# Antibody variants against the Paenibacillus head-to-tail stopper

Target, the head-to-tail stopper from Paenibacillus: MPMGISLRQQVTVYPPDSDDPNNPTPDSDPFKLRCRFQEGTEVVSDQHGREVVSSAQIFLDKFANVSAASEYEYVDETGAARRYTTVTTARKRWLNGKTILTVVYVK

Starting antibody Fv, numbered sequentially along each chain: VH: EVQLVQSGAEVKKPGSSVKVSCKASGYTFIDYPMHWVRQAPGQGLEWIGEIDPLEGIPNYNQKFKDRATLTVDKSTSTAYMELSSLRSEDTAVYYCAREFVKRGDILGFDIWGQGTLVTVSS VL: DIQMTQSPSSVSASVGDRVTITCKASQGIYILLAWYQQKPGKSPKLLIYAGNNRASGVPSRFSDSGSGTDFTLTISSLQPEDFATYFCQQYRLDPYTFGGGTKVEIK

Structure prediction before any mutation:
Amino acid sequence: MPMGISLRQQVTVYPPDSDDPNNPTPDSDPFKLRCRFQEGTEVVSDQHGREVVSSAQIFLDKFANVSAASEYEYVDETGAARRYTTVTTARKRWLNGKTILTVVYVK
Amino acid sequence: EVQLVQSGAEVKKPGSSVKVSCKASGYTFIDYPMHWVRQAPGQGLEWIGEIDPLEGIPNYNQKFKDRATLTVDKSTSTAYMELSSLRSEDTAVYYCAREFVKRGDILGFDIWGQGTLVTVSS
Amino acid sequence: DIQMTQSPSSVSASVGDRVTITCKASQGIYILLAWYQQKPGKSPKLLIYAGNNRASGVPSRFSDSGSGTDFTLTISSLQPEDFATYFCQQYRLDPYTFGGGTKVEIK
Repeated sequence: MPMGISLRQQVTVYPPDSDDPNNPTPDSDPFKLRCRFQEGTEVVSDQHGREVVSSAQIFLDKFANVSAASEYEYVDETGAARRYTTVTTARKRWLNGKTILTVVYVK
Repeated sequence: EVQLVQSGAEVKKPGSSVKVSCKASGYTFIDYPMHWVRQAPGQGLEWIGEIDPLEGIPNYNQKFKDRATLTVDKSTSTAYMELSSLRSEDTAVYYCAREFVKRGDILGFDIWGQGTLVTVSS
Repeated sequence: DIQMTQSPSSVSASVGDRVTITCKASQGIYILLAWYQQKPGKSPKLLIYAGNNRASGVPSRFSDSGSGTDFTLTISSLQPEDFATYFCQQYRLDPYTFGGGTKVEIK
């Protein structure tokens, strides 16, 4: 019986551009995170209450350094790369009832 | 106190296989991916692959995919690397290395085993 | 595969010298590069990761600069314990690859 969640996959995180005056960040260098990447269409509410369609979820460490403007690159098992944008983020308790994760809904 | 202790040196004939063990202590084994790297005498380092110790799922460098097998035994906190169809050019020191992970970030390899010399000679 | 070209292959230096070692990637790796020190008969030791981040216990005389394809490891004032071989490693894309190494020797 598994006691945790495997975060064996990888995504490259592209922080928002530090030159953007509407969404400045202190660091724009891309970095890599261990994750679980899960394809699937979901309707989610953004932080303004609007319903938005996401095409995938990225499960990350509880303390992953991501922002609402981050973008992600995922390379699948065939080697194909795809770029995703943030729809919304949430803290979620995993199915084991114990683990808290950061979940990024992307499109 | 965090350490990786590998099995002893091996002398092998061409065409045979070798299995190197790597026992972890001082940390939670299943929380960190394990990597395998080799270093031929007088040469640089070559990545063989990695394994997720929680689910036992490996990811190989394509160069080694047909000959390398990575496994773990969670109950003993031990990783294994087996290399088959050995050739003289497989003579190298084989290292296990723990992935440095901080808040999910992949940050290189922070803890290395002492290395296992595998000599392949006829 | 991303090739990592390291230069020089060796350098002769005296205690107190400033030593620089370069590493060039065949394609962009952002800051997803690590530096290792290896002494004869020993395993590699992590020095620097993700640009300018020193691993625990690594002295401040070690620093990294660069991003994209061109990277430099600097030892600002060489100490007797710094005579070793140094390797860079990219971890942007599988397979992870290492530079050929730079041996720092006593002049």

All structures and binding effects described here come from calculation rather than measurement.

## Around target Arg34

Problem: The starting design is the first template, and its heavy-chain Pro33 rests against target Arg34. What does P33E do?

Solution: The mutant is predicted to bind better and becomes the template. Glu33 still touches target Arg34, and heavy-chain Asp105 gains contact with target Phe31. No salt bridge from Glu33 appears, so the contacts offer no clear reason for the gain.

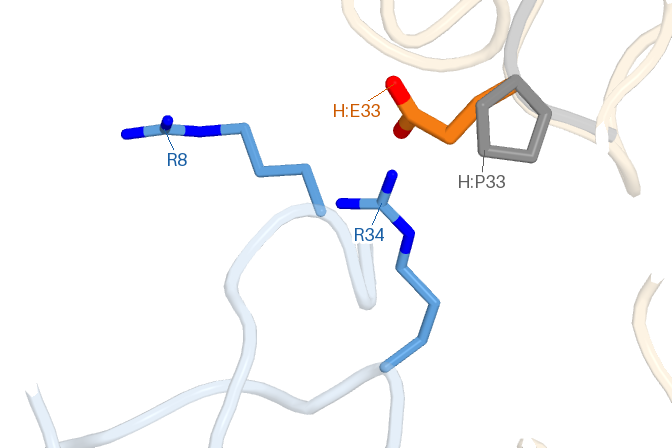
Heavy-chain P33E with target Arg8 and Arg34, with the old side chain gray, the new one orange and target residues blue. Each close-up shows one of several predicted models, with close polar atoms joined by dashes; the discussion ignores those that don't recur across predictions.

Problem: Heavy-chain Ile106 lies against target Gln10, Lys32, Leu33 and Arg34, and its backbone hydrogen-bonds to that of Lys32. How does I106P fare?

Solution: Predicted binding is much weaker, and no reliable complex emerges. Proline lacks an amide hydrogen and restricts the backbone, so it probably disrupts pairing with the target strand.

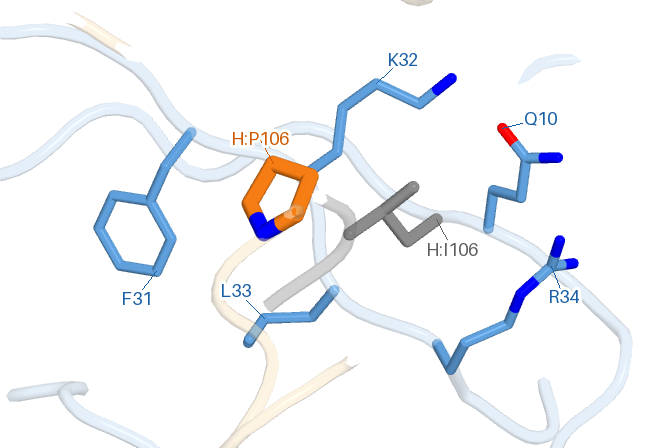
Heavy-chain I106P overlaid on the template's pose, with target Gln10, Phe31, Lys32, Leu33 and Arg34.

## The light-chain side and the rim

Problem: Light-chain Asp94 only grazes target Gln10, while light-chain Tyr96 hydrogen-bonds to it. What follows from D94S with Y96L?

Solution: The calculation strongly disfavors the pair and cannot place the antibody with confidence. Leucine cannot make tyrosine's hydrogen bond, a plausible cost, although neither mutation is tested alone.

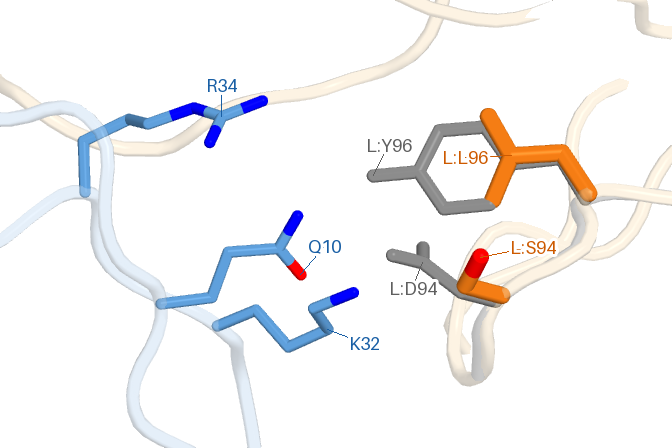
Light-chain D94S and Y96L overlaid on the template's pose, with target Gln10, Lys32 and Arg34.

Problem: Heavy-chain Glu55 touches target Ser6, and light-chain Leu32 sits against target Phe31 and Lys32. What happens with heavy-chain E55L plus light-chain L32W?

Solution: This mutant is predicted to bind far worse, and its position on the target is uncertain. Tryptophan may be too bulky beside the target strand, but removing the acid could also contribute.

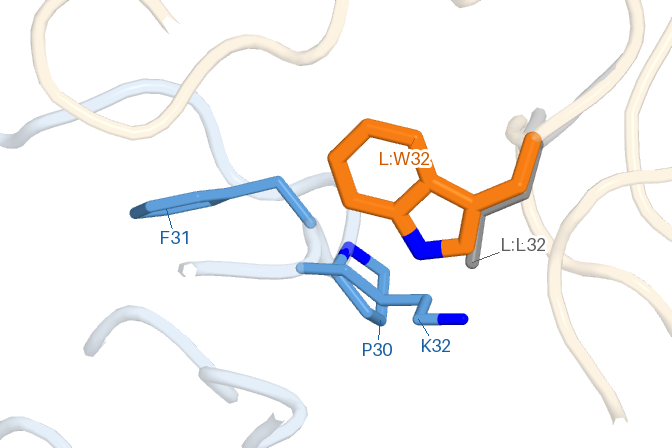
Light-chain L32W overlaid on the template's pose, with target Pro30, Phe31 and Lys32.

Problem: Light-chain Leu93, in CDR-L3, makes no consistent contact with the target. Does L93F matter?

Solution: Predicted binding is much weaker, with no dependable bound structure. Direct contacts do not explain this. The larger ring might distort the loop, whose neighboring residues hydrogen-bond to target Lys32.

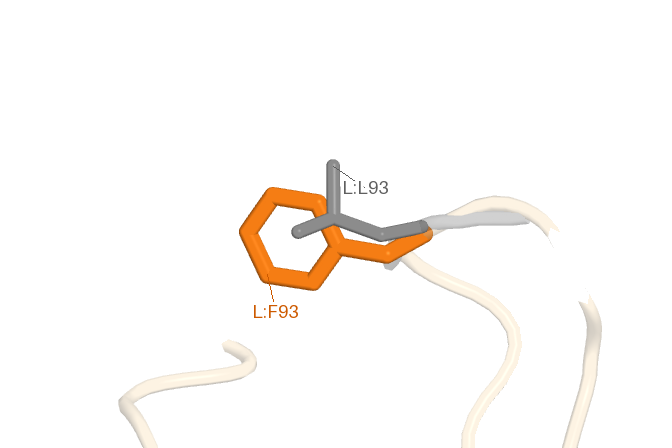
Light-chain L93F overlaid on the template's pose, with no target residue near enough to draw.

## The heavy-chain loops

Problem: Heavy-chain Glu50 forms a salt bridge with target Arg34, and heavy-chain Arg103 leans on target Phe63. What is the effect of E50D with R103K?

Solution: The pair is strongly disfavored by the calculation, which settles on no clear binding arrangement. Both charges are preserved, so side-chain reach or shape probably matters at one or both positions.

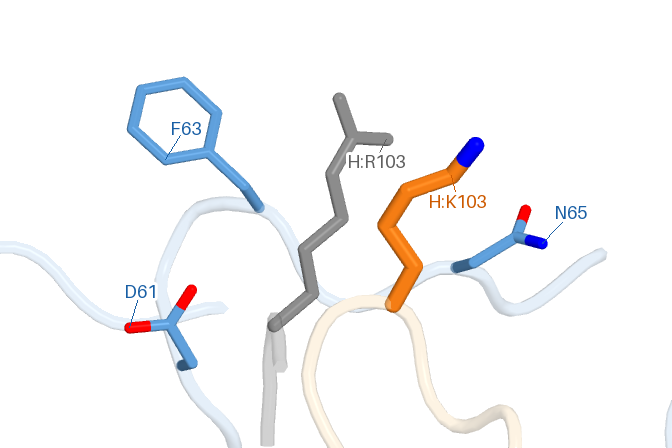
Heavy-chain R103K with target Asp61, Phe63 and Asn65.

Problem: Heavy-chain Asp52, in CDR-H2, hydrogen-bonds to target Ser6 and touches target Arg8. How does D52T compare?

Solution: It is predicted to bind much worse, and its contacts cannot be assigned reliably. Neutral, branched threonine may lose both the hydrogen-bond geometry and the attraction to the nearby arginine.

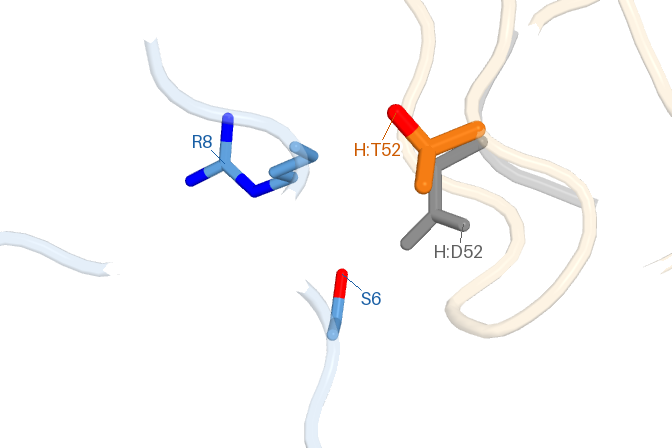
Heavy-chain D52T overlaid on the template's pose, with target Ser6 and Arg8.

Problem: Target Arg34 makes a salt bridge with heavy-chain Glu50 and a backbone-to-backbone hydrogen bond with heavy-chain Gly104. What do E50R and G104D do together?

Solution: Predicted binding is far weaker, and the modelled complex is unreliable. Arginine at position 50 would likely repel target Arg34, while aspartate may crowd the backbone contact. Their shares of the loss are unknown.

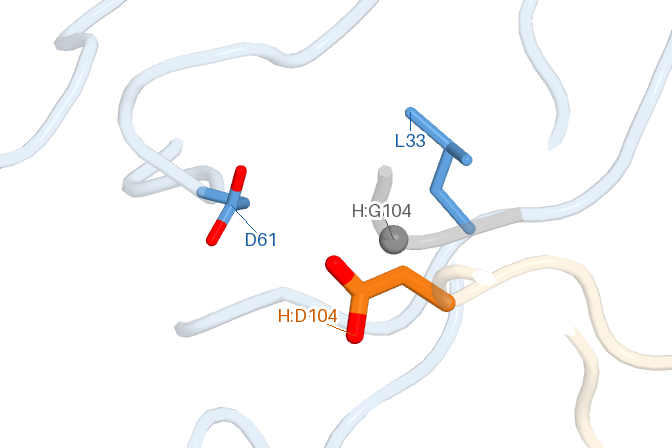
Heavy-chain G104D with target Leu33 and Asp61.

Problem: In CDR-H3, heavy-chain Lys102 has no lasting target contact, and heavy-chain Asp105 touches target Phe31. What comes of K102E with D105E?

Solution: The calculation favors this mutant, and both mutations join the template. Glu102 still makes no consistent contact, and Glu105 stays against target Phe31. Heavy-chain Glu33 gains a salt bridge with target Arg34, while heavy-chain Ile106 loses contact with target Leu33. A more negative loop may suit this arginine- and lysine-bearing surface, or the longer Glu105 may fit better; neither mutation is isolated.

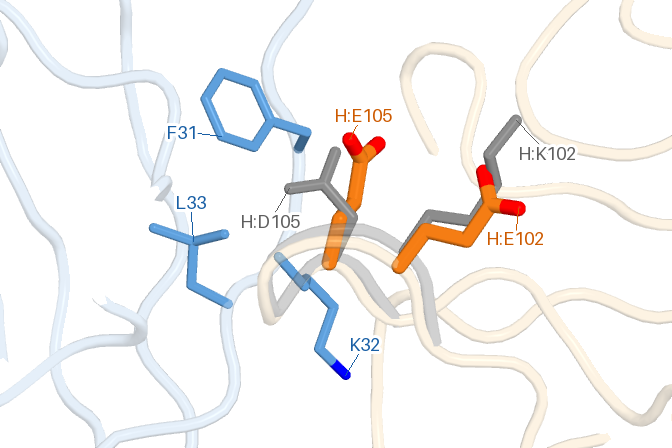
Heavy-chain K102E and D105E with target Phe31, Lys32 and Leu33.

## Peripheral and backbone contacts

Problem: Light-chain Tyr30 hydrogen-bonds to target Tyr14 and lies against both it and target Pro30. How does Y30K fare?

Solution: The mutant is predicted to bind worse. Lys30 touches the same residues but loses the hydrogen bond, while heavy-chain Leu54 picks up contacts with target Gly4 and Ile5. A flexible lysine probably substitutes poorly for the flat ring and its hydroxyl.

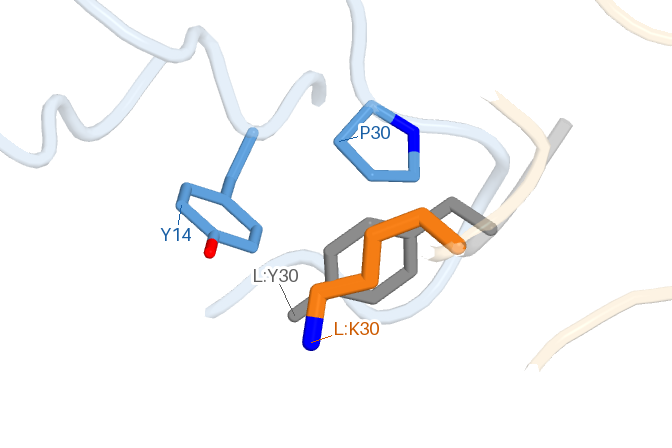
Light-chain Y30K with target Tyr14 and Pro30.

Problem: Heavy-chain Gly104 pairs its backbone with that of target Arg34. What happens with G104F?

Solution: Predicted binding is much weaker. Phe104 keeps the hydrogen bond and reaches target Met1, Pro2, Leu7 and Asp61, but the antibody shifts on the target. The ring probably fits only by displacing the interface, so added contacts need not mean a better design.

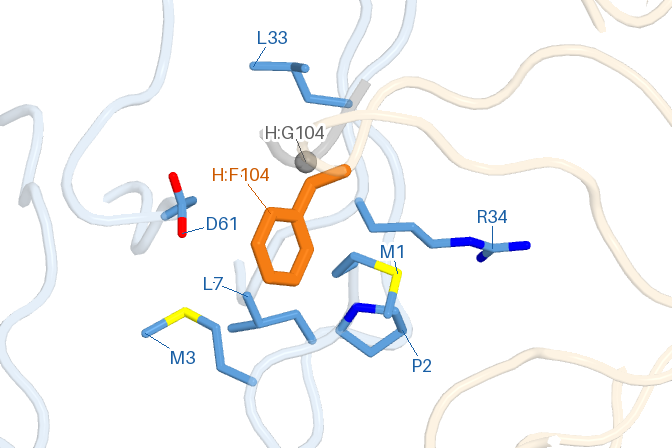
Heavy-chain G104F with target Met1, Pro2, Met3, Leu7, Leu33, Arg34 and Asp61.

Problem: In the current template, heavy-chain Glu55 touches target Ser6 and forms a salt bridge with target Arg8. What does E55Y do?

Solution: Predicted binding is about the same, so the template keeps Glu55. Tyr55 lies against target Met3, Gly4 and Ser6 and hydrogen-bonds to the Gly4 backbone. The bridge to target Arg8 disappears, as does that between heavy-chain Glu33 and target Arg34. Gains and losses may roughly cancel.

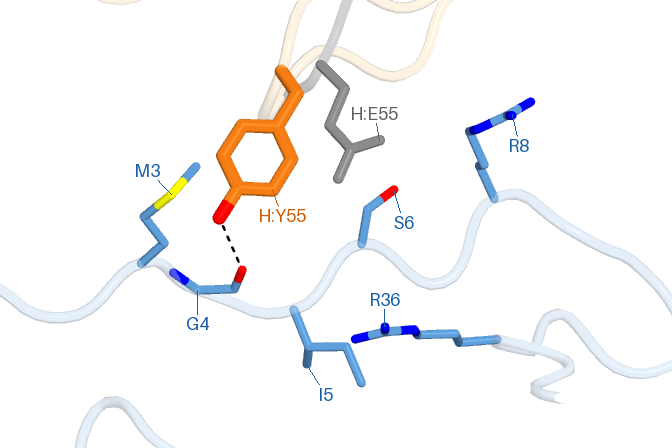
Heavy-chain E55Y with target Met3, Gly4, Ile5, Ser6, Arg8 and Arg36.

Problem: Light-chain Arg92 hydrogen-bonds through its backbone to target Lys32. How does R92K compare?

Solution: The calculation finds little difference, and the template retains arginine. The hydrogen bond persists, presumably because lysine offers the same backbone group and the same charge.

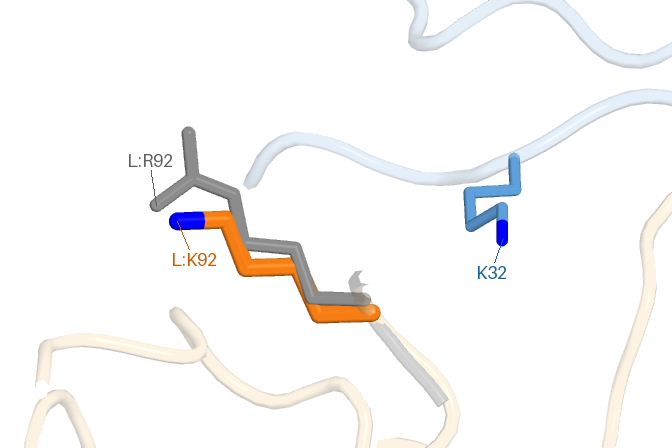
Light-chain R92K with target Lys32.

## The charged and polar contacts

Problem: Heavy-chain Glu33 and Glu99 both form salt bridges with target Arg34. What follows from E33W with E99W?

Solution: The mutant is predicted to bind far worse and finds no convincing position on the target. Bulky neutral rings probably crowd the arginine and deprive it of acidic partners, though their separate effects are unknown.

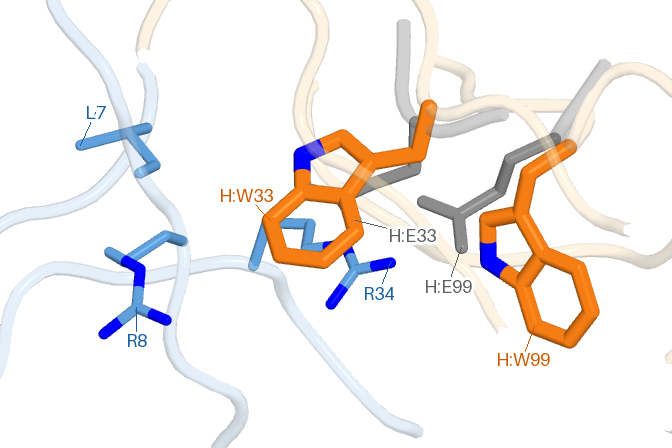
Heavy-chain E33W and E99W with target Leu7, Arg8 and Arg34.

Problem: Heavy-chain Glu33 rests against target Arg34 and pairs with its charge. What does E33P, a return to the starting residue, do?

Solution: Predicted binding is stronger, and proline enters the template. Pro33 touches target Arg34 without a salt bridge, and heavy-chain Leu54 gains contact with target Ile5. The contacts do not explain why both directions of this swap are favored. Context may matter: with CDR-H3 now more negative, an acid here could be less useful.

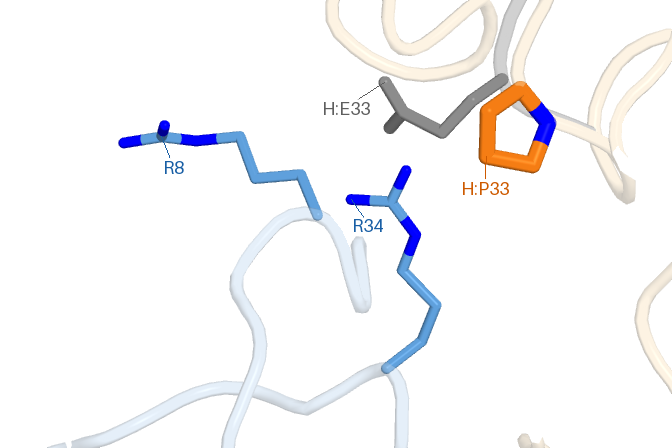
Heavy-chain E33P with target Arg8 and Arg34.

Problem: The backbone of light-chain Arg92 hydrogen-bonds to target Lys32, and light-chain Tyr96 hydrogen-bonds to target Gln10. What is the effect of R92E with Y96F?

Solution: The calculation strongly disfavors the pair. Glu92 keeps its backbone bond, but Phe96 only brushes target Gln10, and light-chain Tyr91 loses its backbone bond to target Lys32. The missing hydroxyl is a plausible cause, consistent with the mutant containing Y96L, but the charge reversal may also contribute.

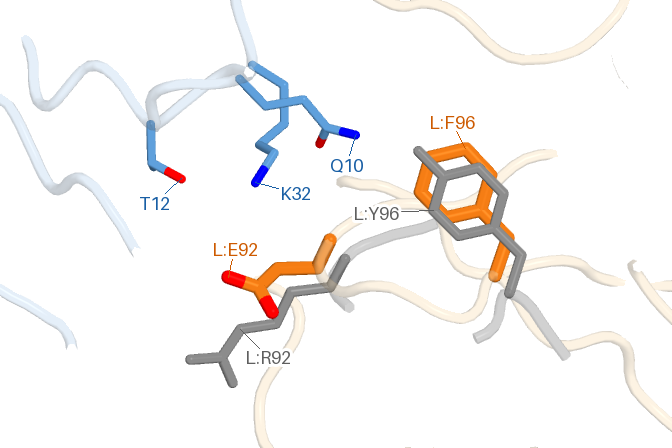
Light-chain R92E and Y96F with target Gln10, Thr12 and Lys32.

Problem: Heavy-chain Glu55 now touches only target Ser6, and heavy-chain Arg103 lies against target Phe63. How does E55N with R103V fare?

Solution: Predicted binding is far weaker, with no trustworthy bound arrangement. Short, branched valine may fail to reach the target's aromatic ring, although an effect of Asn55 cannot be excluded.

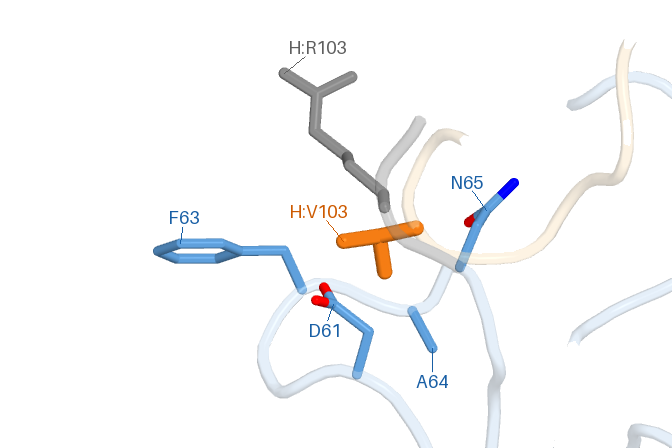
Heavy-chain R103V overlaid on the template's pose, with target Asp61, Phe63, Ala64 and Asn65.

## The whole interface

The best design overall is the template produced by heavy-chain E33P: VH: EVQLVQSGAEVKKPGSSVKVSCKASGYTFIDYPMHWVRQAPGQGLEWIGEIDPLEGIPNYNQKFKDRATLTVDKSTSTAYMELSSLRSEDTAVYYCAREFVERGEILGFDIWGQGTLVTVSS VL: DIQMTQSPSSVSASVGDRVTITCKASQGIYILLAWYQQKPGKSPKLLIYAGNNRASGVPSRFSDSGSGTDFTLTISSLQPEDFATYFCQQYRLDPYTFGGGTKVEIK

It differs from the start only by heavy-chain K102E and D105E. It is predicted to bind far better than the start, and its interface is modelled with confidence.

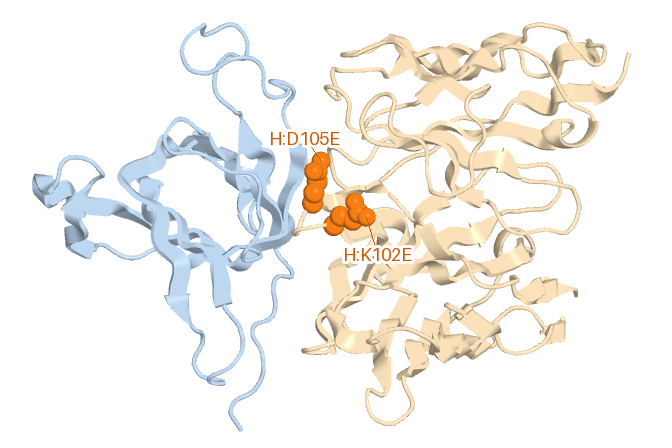
The final complex, with the target pale blue, the antibody pale orange and the side chains from heavy-chain K102E and D105E as orange spheres.

The predictions favor a binder that grips the target strand from Phe31 to Arg34. Heavy-chain Glu50 and Glu99 supply long acidic partners for target Arg34, with compact Pro33 alongside. Heavy-chain Gly104 and Ile106 pair with the strand's backbone, the former apparently needing to stay small and the latter adding a hydrophobic side chain. Glutamates at heavy-chain 102 and 105 are favored as a pair.

Around this core, the favored designs keep hydrogen-bonding side chains: heavy-chain Asp52 for target Ser6, light-chain Tyr30 for target Tyr14, and light-chain Tyr96 for target Gln10. They also keep the long heavy-chain Arg103 against target Phe63, and the backbone of light-chain 91 and 92 against target Lys32. Tyrosine is tolerated at heavy-chain 55, as is lysine at light-chain 92.

The calculations argue against proline at heavy-chain 106, threonine at heavy-chain 52, lysine at light-chain 30, and phenylalanine at heavy-chain 104 or light-chain 93. Less certainly, since the evidence comes from paired mutations, they also disfavor altering heavy-chain Glu50, Glu99 or Arg103, enlarging light-chain Leu32, and removing the hydroxyl of light-chain Tyr96.